Designing a small protein binder for a uridylate kinase

This site poses a problem of mixed chemistry. On a mostly helical face of uridylate kinase from a Planctomycetota bacterium, aromatic and aliphatic side chains lie among arginines and a lysine. A binder has to cover the greasy parts without leaving nearby charges buried and unpaired.

Target sequence: MKIELSEKKTENCRLTEMLTENLPTPESIIKLGGSLLGLPDLRSRLTNFIGDFSRSCSILICGGGGMVDQVRKWDHIYNLGEARSHWLALRTLSITARVVEKAVPGLELADSVESIEPLWKAGKLPVFDPYQFITELDEGSIDSLPRRWRVTSDSIAARMARVFRARELILLKSTTFPERMSMTEAAELGMVDEYFPTAARDVQRVVAVNLRADNLEESILYSLSTQS

The starting design is a 77-residue helical minibinder.

Starting sequence: MTSEEQVEILKEMAKEQIKQMYLLGFTLEEITKEGKEVTMISFEVAEEEGFDFSEDDYNEIIDDIAKEIVEKARKKQ

Co-folded model of the target and the binder:
């Protein structure tokens, strides 16, 4: 029979070791808002955004766009239930990552956390499929994301930023956020999902950028340097 | 939910994937060559859930999208 100390150490150490030894540490996590997937010149706008940021160690995560909206409709019509709807919505993010990877030069698909560092070494910006992260690393962990409709790709990106200890989370959006808007206010207005302020807690810097704008200005939702 | 409803959902999901490629500026040739890989997740989900989604269904979606692309291209000229 295992002693109590050994069992406690093994359980807690395994989770801690997975989070600290095998996790990449990105400068930025960039979340491509799903509404941008319908923008006709997204390819050039995203290429310019990436080229203007000095990024050697960043991760791009995509929203589901119109496909998530279709899953919501189908849940309403066919009564899919939250578990199946959550699964389908998560898999739509897998799909959009692959579409975006093929659309923009310099991107390459990362379908596992382990593949991120090799892609950085190859000079690529990983477009991350969050399926493995959610199902193998987040599920069952402390502060894991709820499997709820109120948790979208914004909250997935935020959770990754916390777990990987990214310096910043950049939300690429199709509209400009009002000046001095907090994360809580953004959620109340539906500009991010309801869970986002919880998911993004402890992230050092959270900004939004309107990728449709001619000048890509940051709207700061949270920053340690602005907390006086 | 019926099996037919499940297949319809997966077909519509694949159609949305192809439409997203079109909106991002993929050519018809690129959609034809690359669209199958992009929709492979839908095939994997269909197999896991017992849904019926075939390569013939995919080819019909490609044909429909190609028609829409040609129509939109003529209007933008």
């Amino acid at each position: 029979m295992k002693i109590e100390l050994s069992e406690k150490k093994t359980e807690n150490c395994r989770l801690t070791e997975m989070l600290t030894e095998n996790l990449p540490t990105p400068e930025s996590i960039i979340k491509l808002g799903g509404s941008l997937l319908g923008l006709p010149d997204l390819r050039s706008r995203l290429t310019n955004f990436i080229g203007d940021f000095s990024r050697s160690c960043s991760i791009l995560i995509c929203g589901g766009g119109g496909m998530v909206d279709q899953v919501r409709k189908w849940d309403h019509i066919y009564n899919l239930g939250e578990a199946r709807s959550h699964w389908l919505a998560l898999r739509t993010l897998s799909i959009t990552a692959r579409v975006v990877e093929k659309a923009v030069p310099g991107l390459e698909l990362a379908d596992s956390v382990e593949s991120i560092e090799p892609l950085w070494k190859a000079g690529k910006l990983p477009v991350f499929d969050p399926y493995q992260f959610i199902t193998e690393l987040d599920e069952g962990s402390i502060d894991s994301l709820p499997r709820r409709w109120r948790v979208t790709s914004d909250s997935i990106a935020a959770r990754m930023a916390r777990v990987f200890r990214a310096r910043e989370l950049i939300l690429l959006k199709s509209t400009t956020f009002p000046e001095r808007m907090s994360m809580t206010e953004a959620a109340e207005l539906g500009m991010v999902d309801e869970y986002f302020p919880t998911a993004a807690r402890d992230v050092q810097r959270v900004v939004a950028v309107n990728l449709r704008a001619d000048n890509l200005e940051e709207s700061i939702l949270y920053s340690l340097s602005t907390q006086s | 939910m019926t099996s037919e409803e499940q297949v319809e959902i997966l077909k519509e999901m694949a159609k949305e994937q192809i439409k997203q490629m079109y909106l991002l500026g993929f050519t018809l040739e690129e959609i034809t060559k690359e669209g199958k890989e992009v929709t492979m997740i839908s095939f994997e989900v269909a197999e896991e859930e017992g849904f019926d989604f075939s390569e013939d269904d995919y080819n019909e979606i490609i044909d429909d999208i190609a028609k829409e692309i040609v129509e939109k291209a003529r209007k933008k000229q």

Nothing here is measured at the bench: every structure and every outcome comes from computation. Each trial makes substitutions in the binder and is compared with the running best, which begins as the starting design.

Trial 1. Q: What happens with S42T and E49F, both in the binder's second helix? Ser42 only grazes the target's Ile95, while Glu49 forms a salt bridge with its Arg84. A: The design ranks better and becomes the running best. Thr42 remains marginal, but Phe49 rests against the target's Leu80, Arg84, Trp87 and Leu88, and its backbone hydrogen-bonds to Arg84. Covering this greasy patch probably outweighs the lost ion pair, though neither substitution is tested alone.

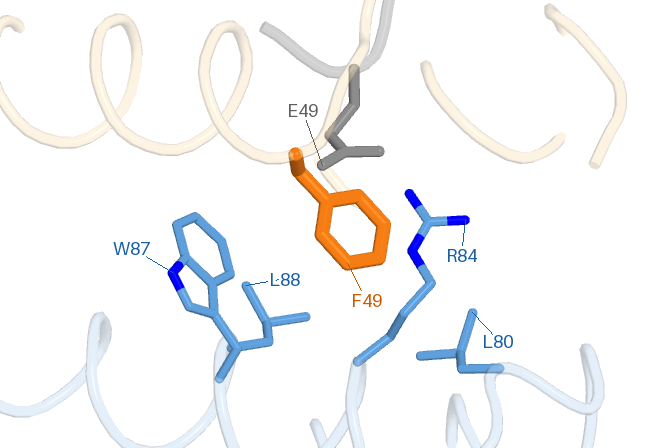
E49F beside the target's Leu80, Arg84, Trp87 and Leu88, with the old side chain gray, the new one orange and target residues blue. These views use one predicted model apiece and draw its polar contacts as dashes; the text follows the consensus of the predictions, so the two can differ.

Trial 2. Q: How does the first helix take E16G and L23T? Glu16 lies against the target's Gly66 and Met67, and Leu23 against its Gly38. A: The result is expected to be a stronger binder, and both substitutions are carried forward. Gly16 has no lasting target contact, and Thr23 stays on Gly38. Binder Glu12 gains a hydrogen bond to the target's Trp74, and binder Gln20 gains one to the backbone of Leu37. Smaller side chains may let this helix settle differently.

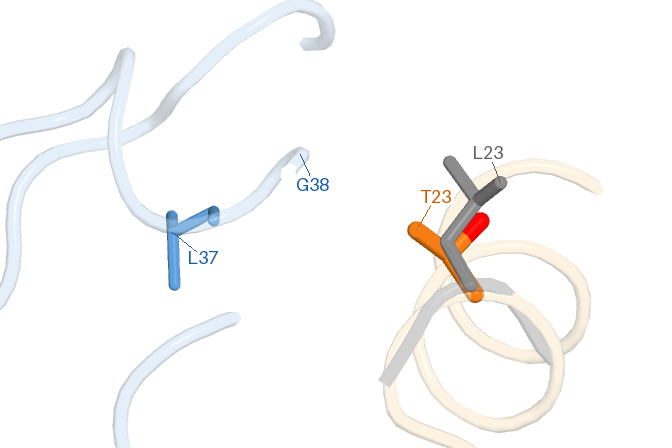
L23T with the target's Leu37 and Gly38.

Trial 3. Q: What do M1L and E12F do? Met1, at the binder's tip, touches the target's Tyr78 and Leu80. Glu12 lies against Trp74 and hydrogen-bonds to it. A: Computed binding is about level, so the running best stands. Leu1 keeps only Tyr78, while Phe12 meets the target's Gln70 and Trp74. The new ring's packing may roughly repay the lost hydrogen bond.

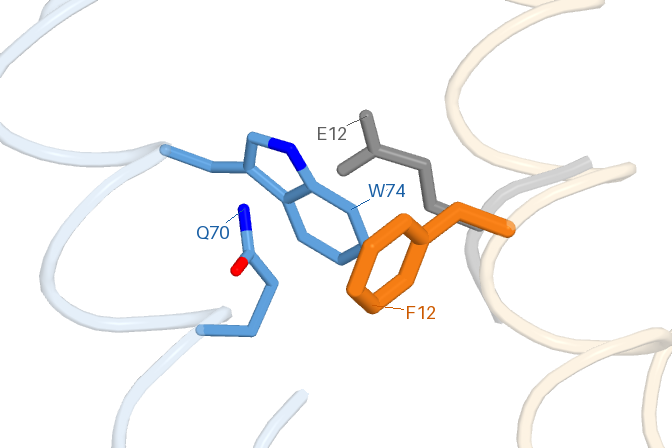
E12F with the target's Gln70 and Trp74.

Trial 4. Q: Where do I9T and E48D lead? Ile9, in the first helix, sits on the target's Trp74 and Tyr78. Glu48, in the second, touches Trp87 and pairs with Arg91. A: This is a far poorer predicted binder, and it is dropped. Thr9 retains only Trp74, and Asp48 merely brushes the target's Arg84. Aspartate keeps the charge but seems too short to reach the old partners, while polar threonine offers less to an aromatic surface.

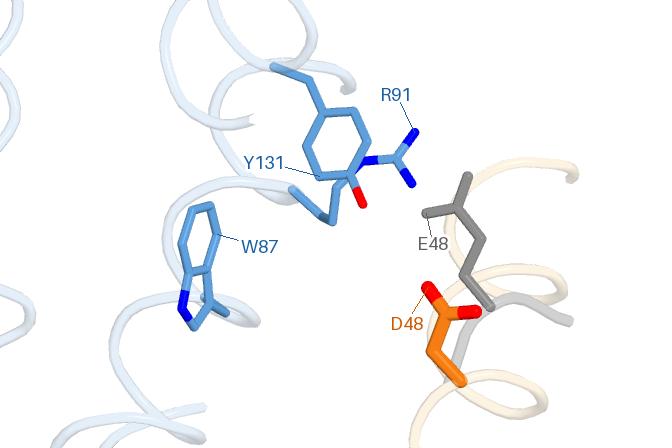
E48D with the target's Trp87, Arg91 and Tyr131.

Trial 5. Q: What follows from Q17A and I65V? Gln17, in the first helix, presses on the target's Ile95. Ile65, in the third, has no regular target contact. A: Computed binding goes up, giving a new running best. Ala17 sits lightly by the target's Met67, Ile95 and Val99, and Val65 remains out of contact. Binder Glu44 gains a salt bridge to the target's Arg91, although Glu12 and Phe49 lose their hydrogen bonds. Removing a polar amide from greasy surroundings plausibly helps, but its share is not isolated.

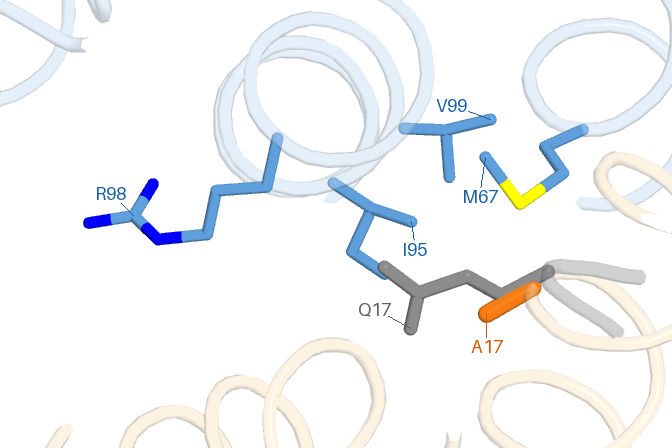
Q17A with the target's Met67, Ile95, Arg98 and Val99.

Trial 6. Q: How do E44D, V45M and E48I fare together in the second helix? Glu44 and Glu48 both pair with the target's Arg91. Glu48 also touches Trp87 and hydrogen-bonds to Tyr131, while Val45 lies on Trp87 and Arg91. A: The design is a better predicted binder and takes over as the running best. Asp44 keeps the salt bridge, Met45 contacts Leu88 and Arg91, and Ile48 covers Trp87, Leu88 and Arg91. Binder Phe49 now reaches the target's Trp74 and Tyr78. One acid may be enough for this arginine, freeing its neighbours to form a hydrophobic cluster.

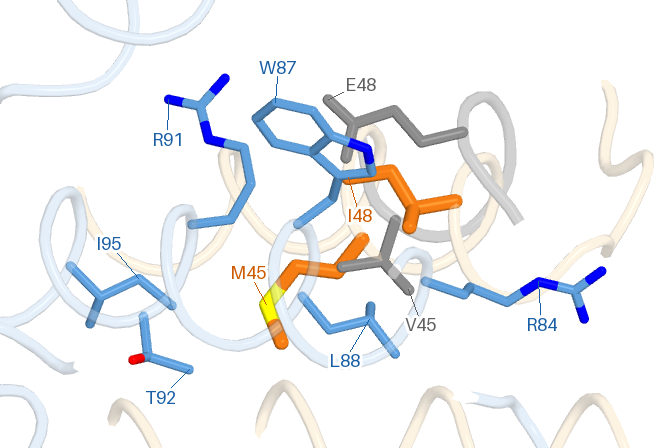
E48I and V45M with the target's Arg84, Trp87, Leu88, Arg91, Thr92 and Ile95, the old binder laid onto the new pose.

Trial 7. Q: What comes of E34N and T42F, both in the second helix? Glu34 lies against the target's Lys102 and forms a salt bridge with it. Thr42 scarcely reaches Ile95. A: Computed binding goes down sharply, and neither substitution is kept. Neutral Asn34 hardly meets Lys102, and binder Val38 loses that lysine too. Phe42 does pack against Ile95. The missing charge pair, crowding by the ring, or both could be responsible.

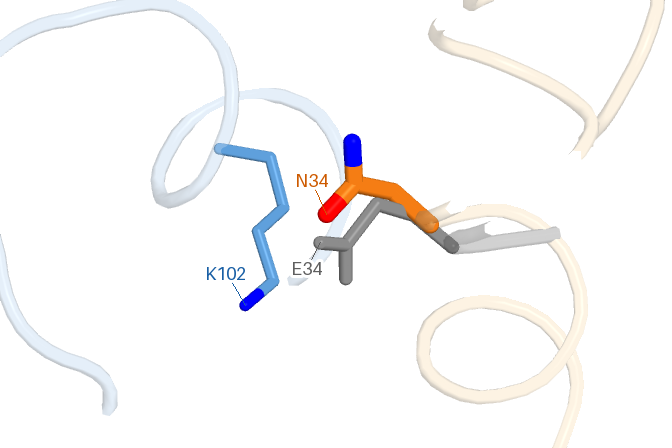
E34N with the target's Lys102.

Trial 8. Q: What if E34N comes with I9V? Glu34 pairs with the target's Lys102, and Ile9 rests on its Trp74 and Tyr78. A: The design ranks worse and is set aside. Val9 preserves both aromatic contacts. Asn34 touches Lys102 but cannot form a salt bridge, and binder Val38 again loses the lysine. The contacts point to position 34 as the likelier cause.

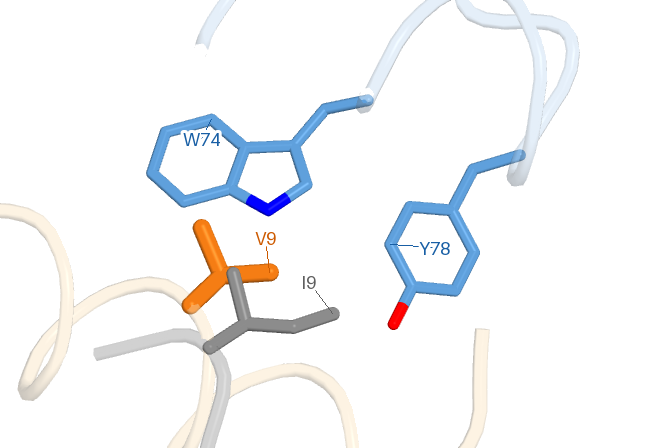
I9V with the target's Trp74 and Tyr78.

Trial 9. Q: What is the effect of M13L and M40W? Met13, in the first helix, touches the target's Trp74. Met40, in the second, makes no consistent target contact. A: The variant is expected to be a weaker binder and is not kept. Leu13 still meets Trp74, and Trp40 finds no partner. Binder Glu12 loses its hydrogen bond to Trp74, and binder Phe49 leaves the target's Tyr78. Branched leucine may fit less readily than flexible methionine, though Trp40 could contribute.

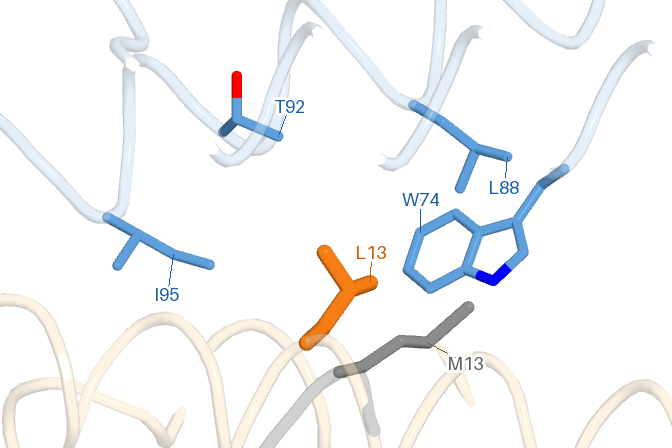
M13L with the target's Trp74, Leu88, Thr92 and Ile95.

Trial 10. Q: How does the binder respond to F26Y and E30Q? Phe26, in the loop after the first helix, covers the target's Val99, Lys102 and Ala103. Glu30, in the second helix, grazes Arg43. A: The pair makes a poorer predicted binder, so the running best is unchanged. Tyr26 hydrogen-bonds to the backbone of Val99 but packs against that residue only, and Gln30 makes no stable contact. Binder Glu34 and Glu37 both lose their salt bridges to Lys102. Accommodating the hydroxyl may shift the ring and unsettle this corner.

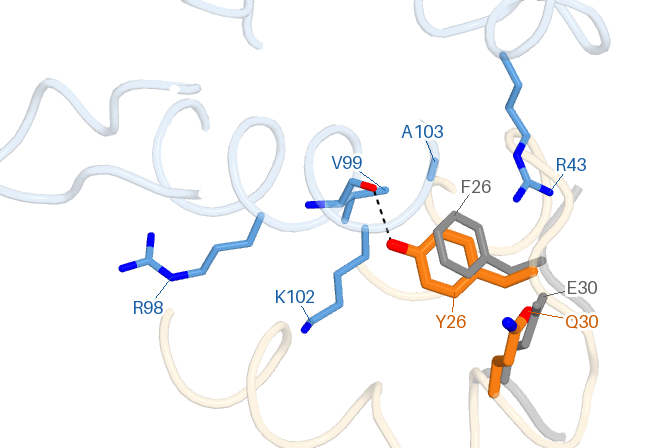
F26Y and E30Q with the target's Arg43, Arg98, Val99, Lys102 and Ala103.

Trial 11. Q: What do E5Q and V38L bring? Glu5, early in the first helix, has no persistent target contact. Val38, in the second, sits against the target's Val99 and Lys102. A: The design ranks far worse and is discarded. Gln5 picks up the target's Tyr78, and Leu38 trades Lys102 for Arg98. Farther off, binder Phe49 loses the target's Trp74 and Tyr78. The longer leucine may shift the helix, but the contacts do not clearly explain so large a drop.

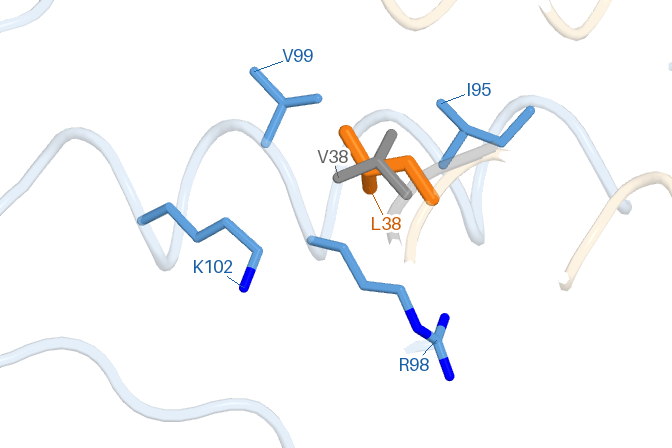
V38L with the target's Ile95, Arg98, Val99 and Lys102.

Trial 12. Q: What happens when I9V is paired with F49M? Ile9 and Phe49 both touch the target's Trp74 and Tyr78. Phe49 also meets Leu80 and Leu88, with a backbone hydrogen bond to Arg84. A: The design ranks about the same, and the running best stays. Val9 holds both aromatics, while Met49 keeps only the leucines. Position 49 apparently does not require a ring. The seeming tolerance of Val9 also strengthens the case against E34N in trial 8.

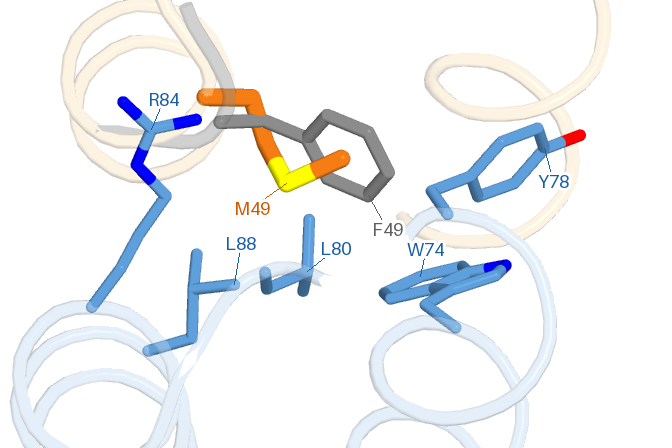
F49M with the target's Trp74, Tyr78, Leu80, Arg84 and Leu88.

Trial 13. Q: How do A17E and I48M turn out? Ala17 touches the target's Ile95, and Ile48 spans its Trp87, Leu88 and Arg91. A: A much weaker binder is expected, and both substitutions are dropped. Glu17 puts a charge against hydrophobic Ile95, and Met48 holds only Trp87. Binder Asp44 also loses its salt bridge to Arg91. Either a poorly solvated acid or a loosened cluster could account for the loss.

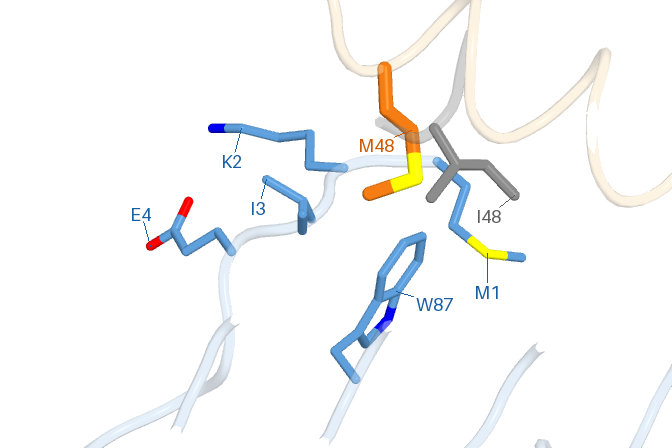
I48M with the target's Met1, Lys2, Ile3, Glu4 and Trp87, the old binder laid onto the new pose.

Trial 14. Q: What results from M13I and F49W? Met13 lies on the target's Trp74, while Phe49 contacts Trp74, Tyr78, Leu80, Leu88 and, through its backbone, Arg84. A: Computed binding goes down, and the running best is retained. Ile13 still touches Trp74, but Trp49 meets only Arg84 and Leu88, and binder Ile48 loses Leu88. The indole may be too large to sit where phenylalanine does, although branching at position 13 could also matter.

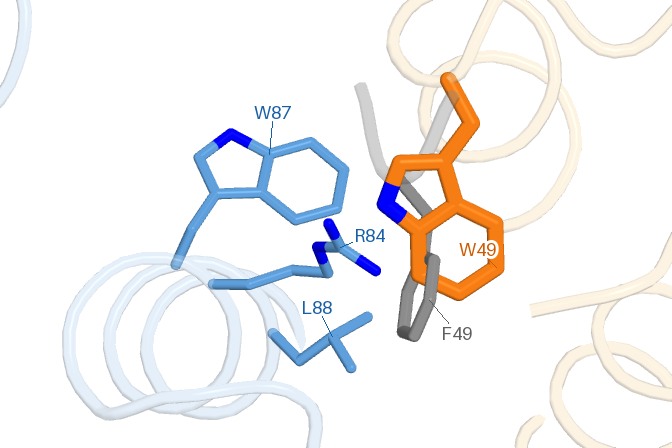
F49W with the target's Arg84, Trp87 and Leu88, the old binder laid onto the new pose.

Trial 15. Q: Where do M13W and I48V leave the design? Met13 contacts the target's Trp74, and Ile48 its Trp87, Leu88 and Arg91. A: It ranks much worse and is not carried forward. Trp13 reaches Trp74, Leu88 and Ile95, while Val48 touches Arg84 and Trp87 but gives up Leu88 and Arg91. The bulky ring may wedge the surfaces apart, and valine may be too short for the cluster. Wider contact at one position does not ensure a better prediction.

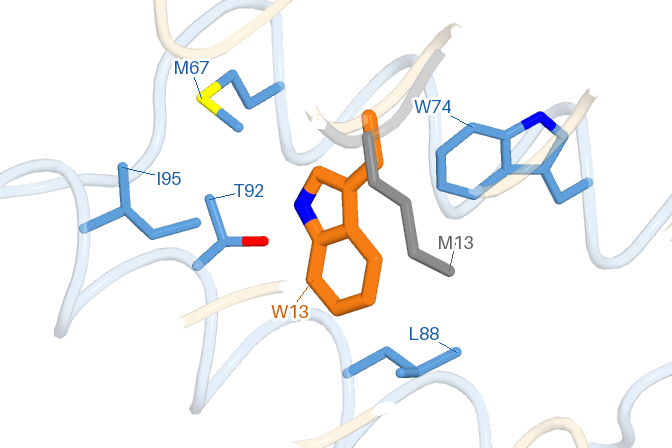
M13W with the target's Met67, Trp74, Leu88, Thr92 and Ile95.

Trial 16. Q: What do E34W and V38E do to the second helix? Glu34 pairs with the target's Lys102, and Val38 rests on its Val99 and Lys102. A: This is a poorer predicted binder, and it is set aside. Trp34 spreads over the target's Ile95, Arg98, Val99 and Lys102, and Glu38 forms a salt bridge with Arg98. These gains seem not to repay the loss of the original ion pair and valine's snug fit.

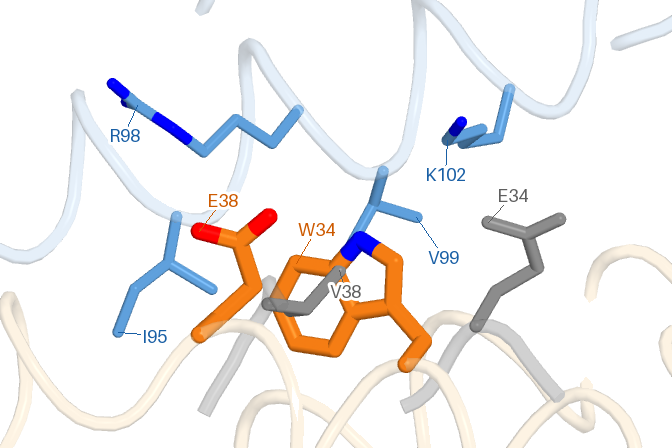
E34W and V38E with the target's Ile95, Arg98, Val99 and Lys102.

Trial 17. Q: What follows from M21A, E34N and E47S? Met21, in the first helix, lies on the target's Val99. Glu34 pairs with Lys102, and Glu47 has no lasting target contact. A: Computed binding goes down steeply, and none is kept. Ala21 and Asn34 barely reach their former partners, and Ser47 stays out of contact. Binder Gln20 and Val38 both lose Val99. Uncovering this valine probably compounds the loss of the salt bridge.

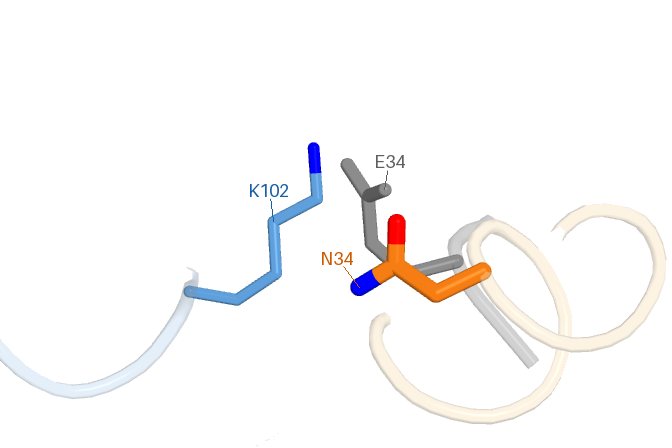
E34N with the target's Lys102.

Trial 18. Q: How do I41L and I48Y fare in the second helix? Ile41 lies among the target's Arg91, Ser94, Ile95 and Arg98, and Ile48 covers Trp87, Leu88 and Arg91. A: The variant is expected to be a far weaker binder and is dropped. Leu41 loses Arg91, and Tyr48 retains only Trp87. Isoleucine's shape may help both positions lie along the arginine's hydrocarbon stem, though the two effects cannot be separated.

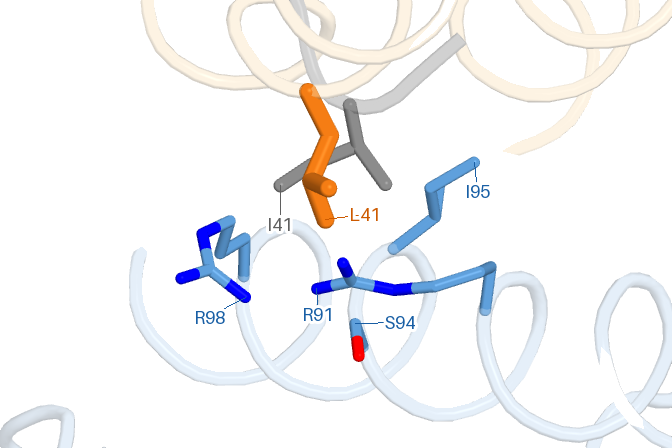
I41L with the target's Arg91, Ser94, Ile95 and Arg98.

The overall best is the design from trial 6, which carries E16G, Q17A, L23T, S42T, E44D, V45M, E48I, E49F and I65V. It ranks far better than the start, and its interface is predicted with confidence.

Final sequence: MTSEEQVEILKEMAKGAIKQMYTLGFTLEEITKEGKEVTMITFDMAEIFGFDFSEDDYNEIIDDVAKEIVEKARKKQ

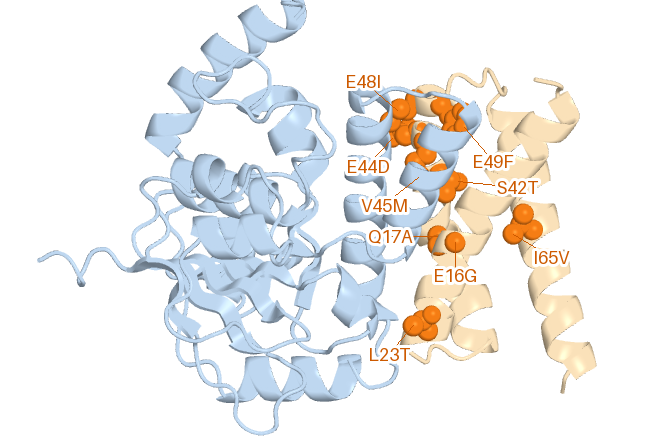
The whole final complex, with the target pale blue, the binder pale orange and the side chains that differ from the start as orange spheres.

What does this target want from a binder? Since substitutions always come in groups, preferences at single positions are inferences. The predictions favor a hydrophobic cluster on the binder's second helix, with Ile41, Met45 and Ile48 along the target's Leu88, Arg91 and Ile95, and Phe or Met at position 49 beside Leu80 and Leu88. On the first helix, they favor Ile or Val at 9 and Met at 13 against the target's Trp74, with small residues at 16 and 17. Binder Met21, Phe26 and Val38 cover the target's Val99. Acids are favored where they meet a basic partner: binder Glu34 and Glu37 at Lys102, and Asp44 at Arg91.

The predictions argue against removing the acid at binder position 34, placing a charge at 17, or using side chains at 48 that lose touch with the target's Arg91. Extra bulk at 13, 26, 38 or 49 also appears only in designs that rank worse. Overall, they favor closely fitting hydrophobic side chains, bordered by acids that reach the target's positive charges.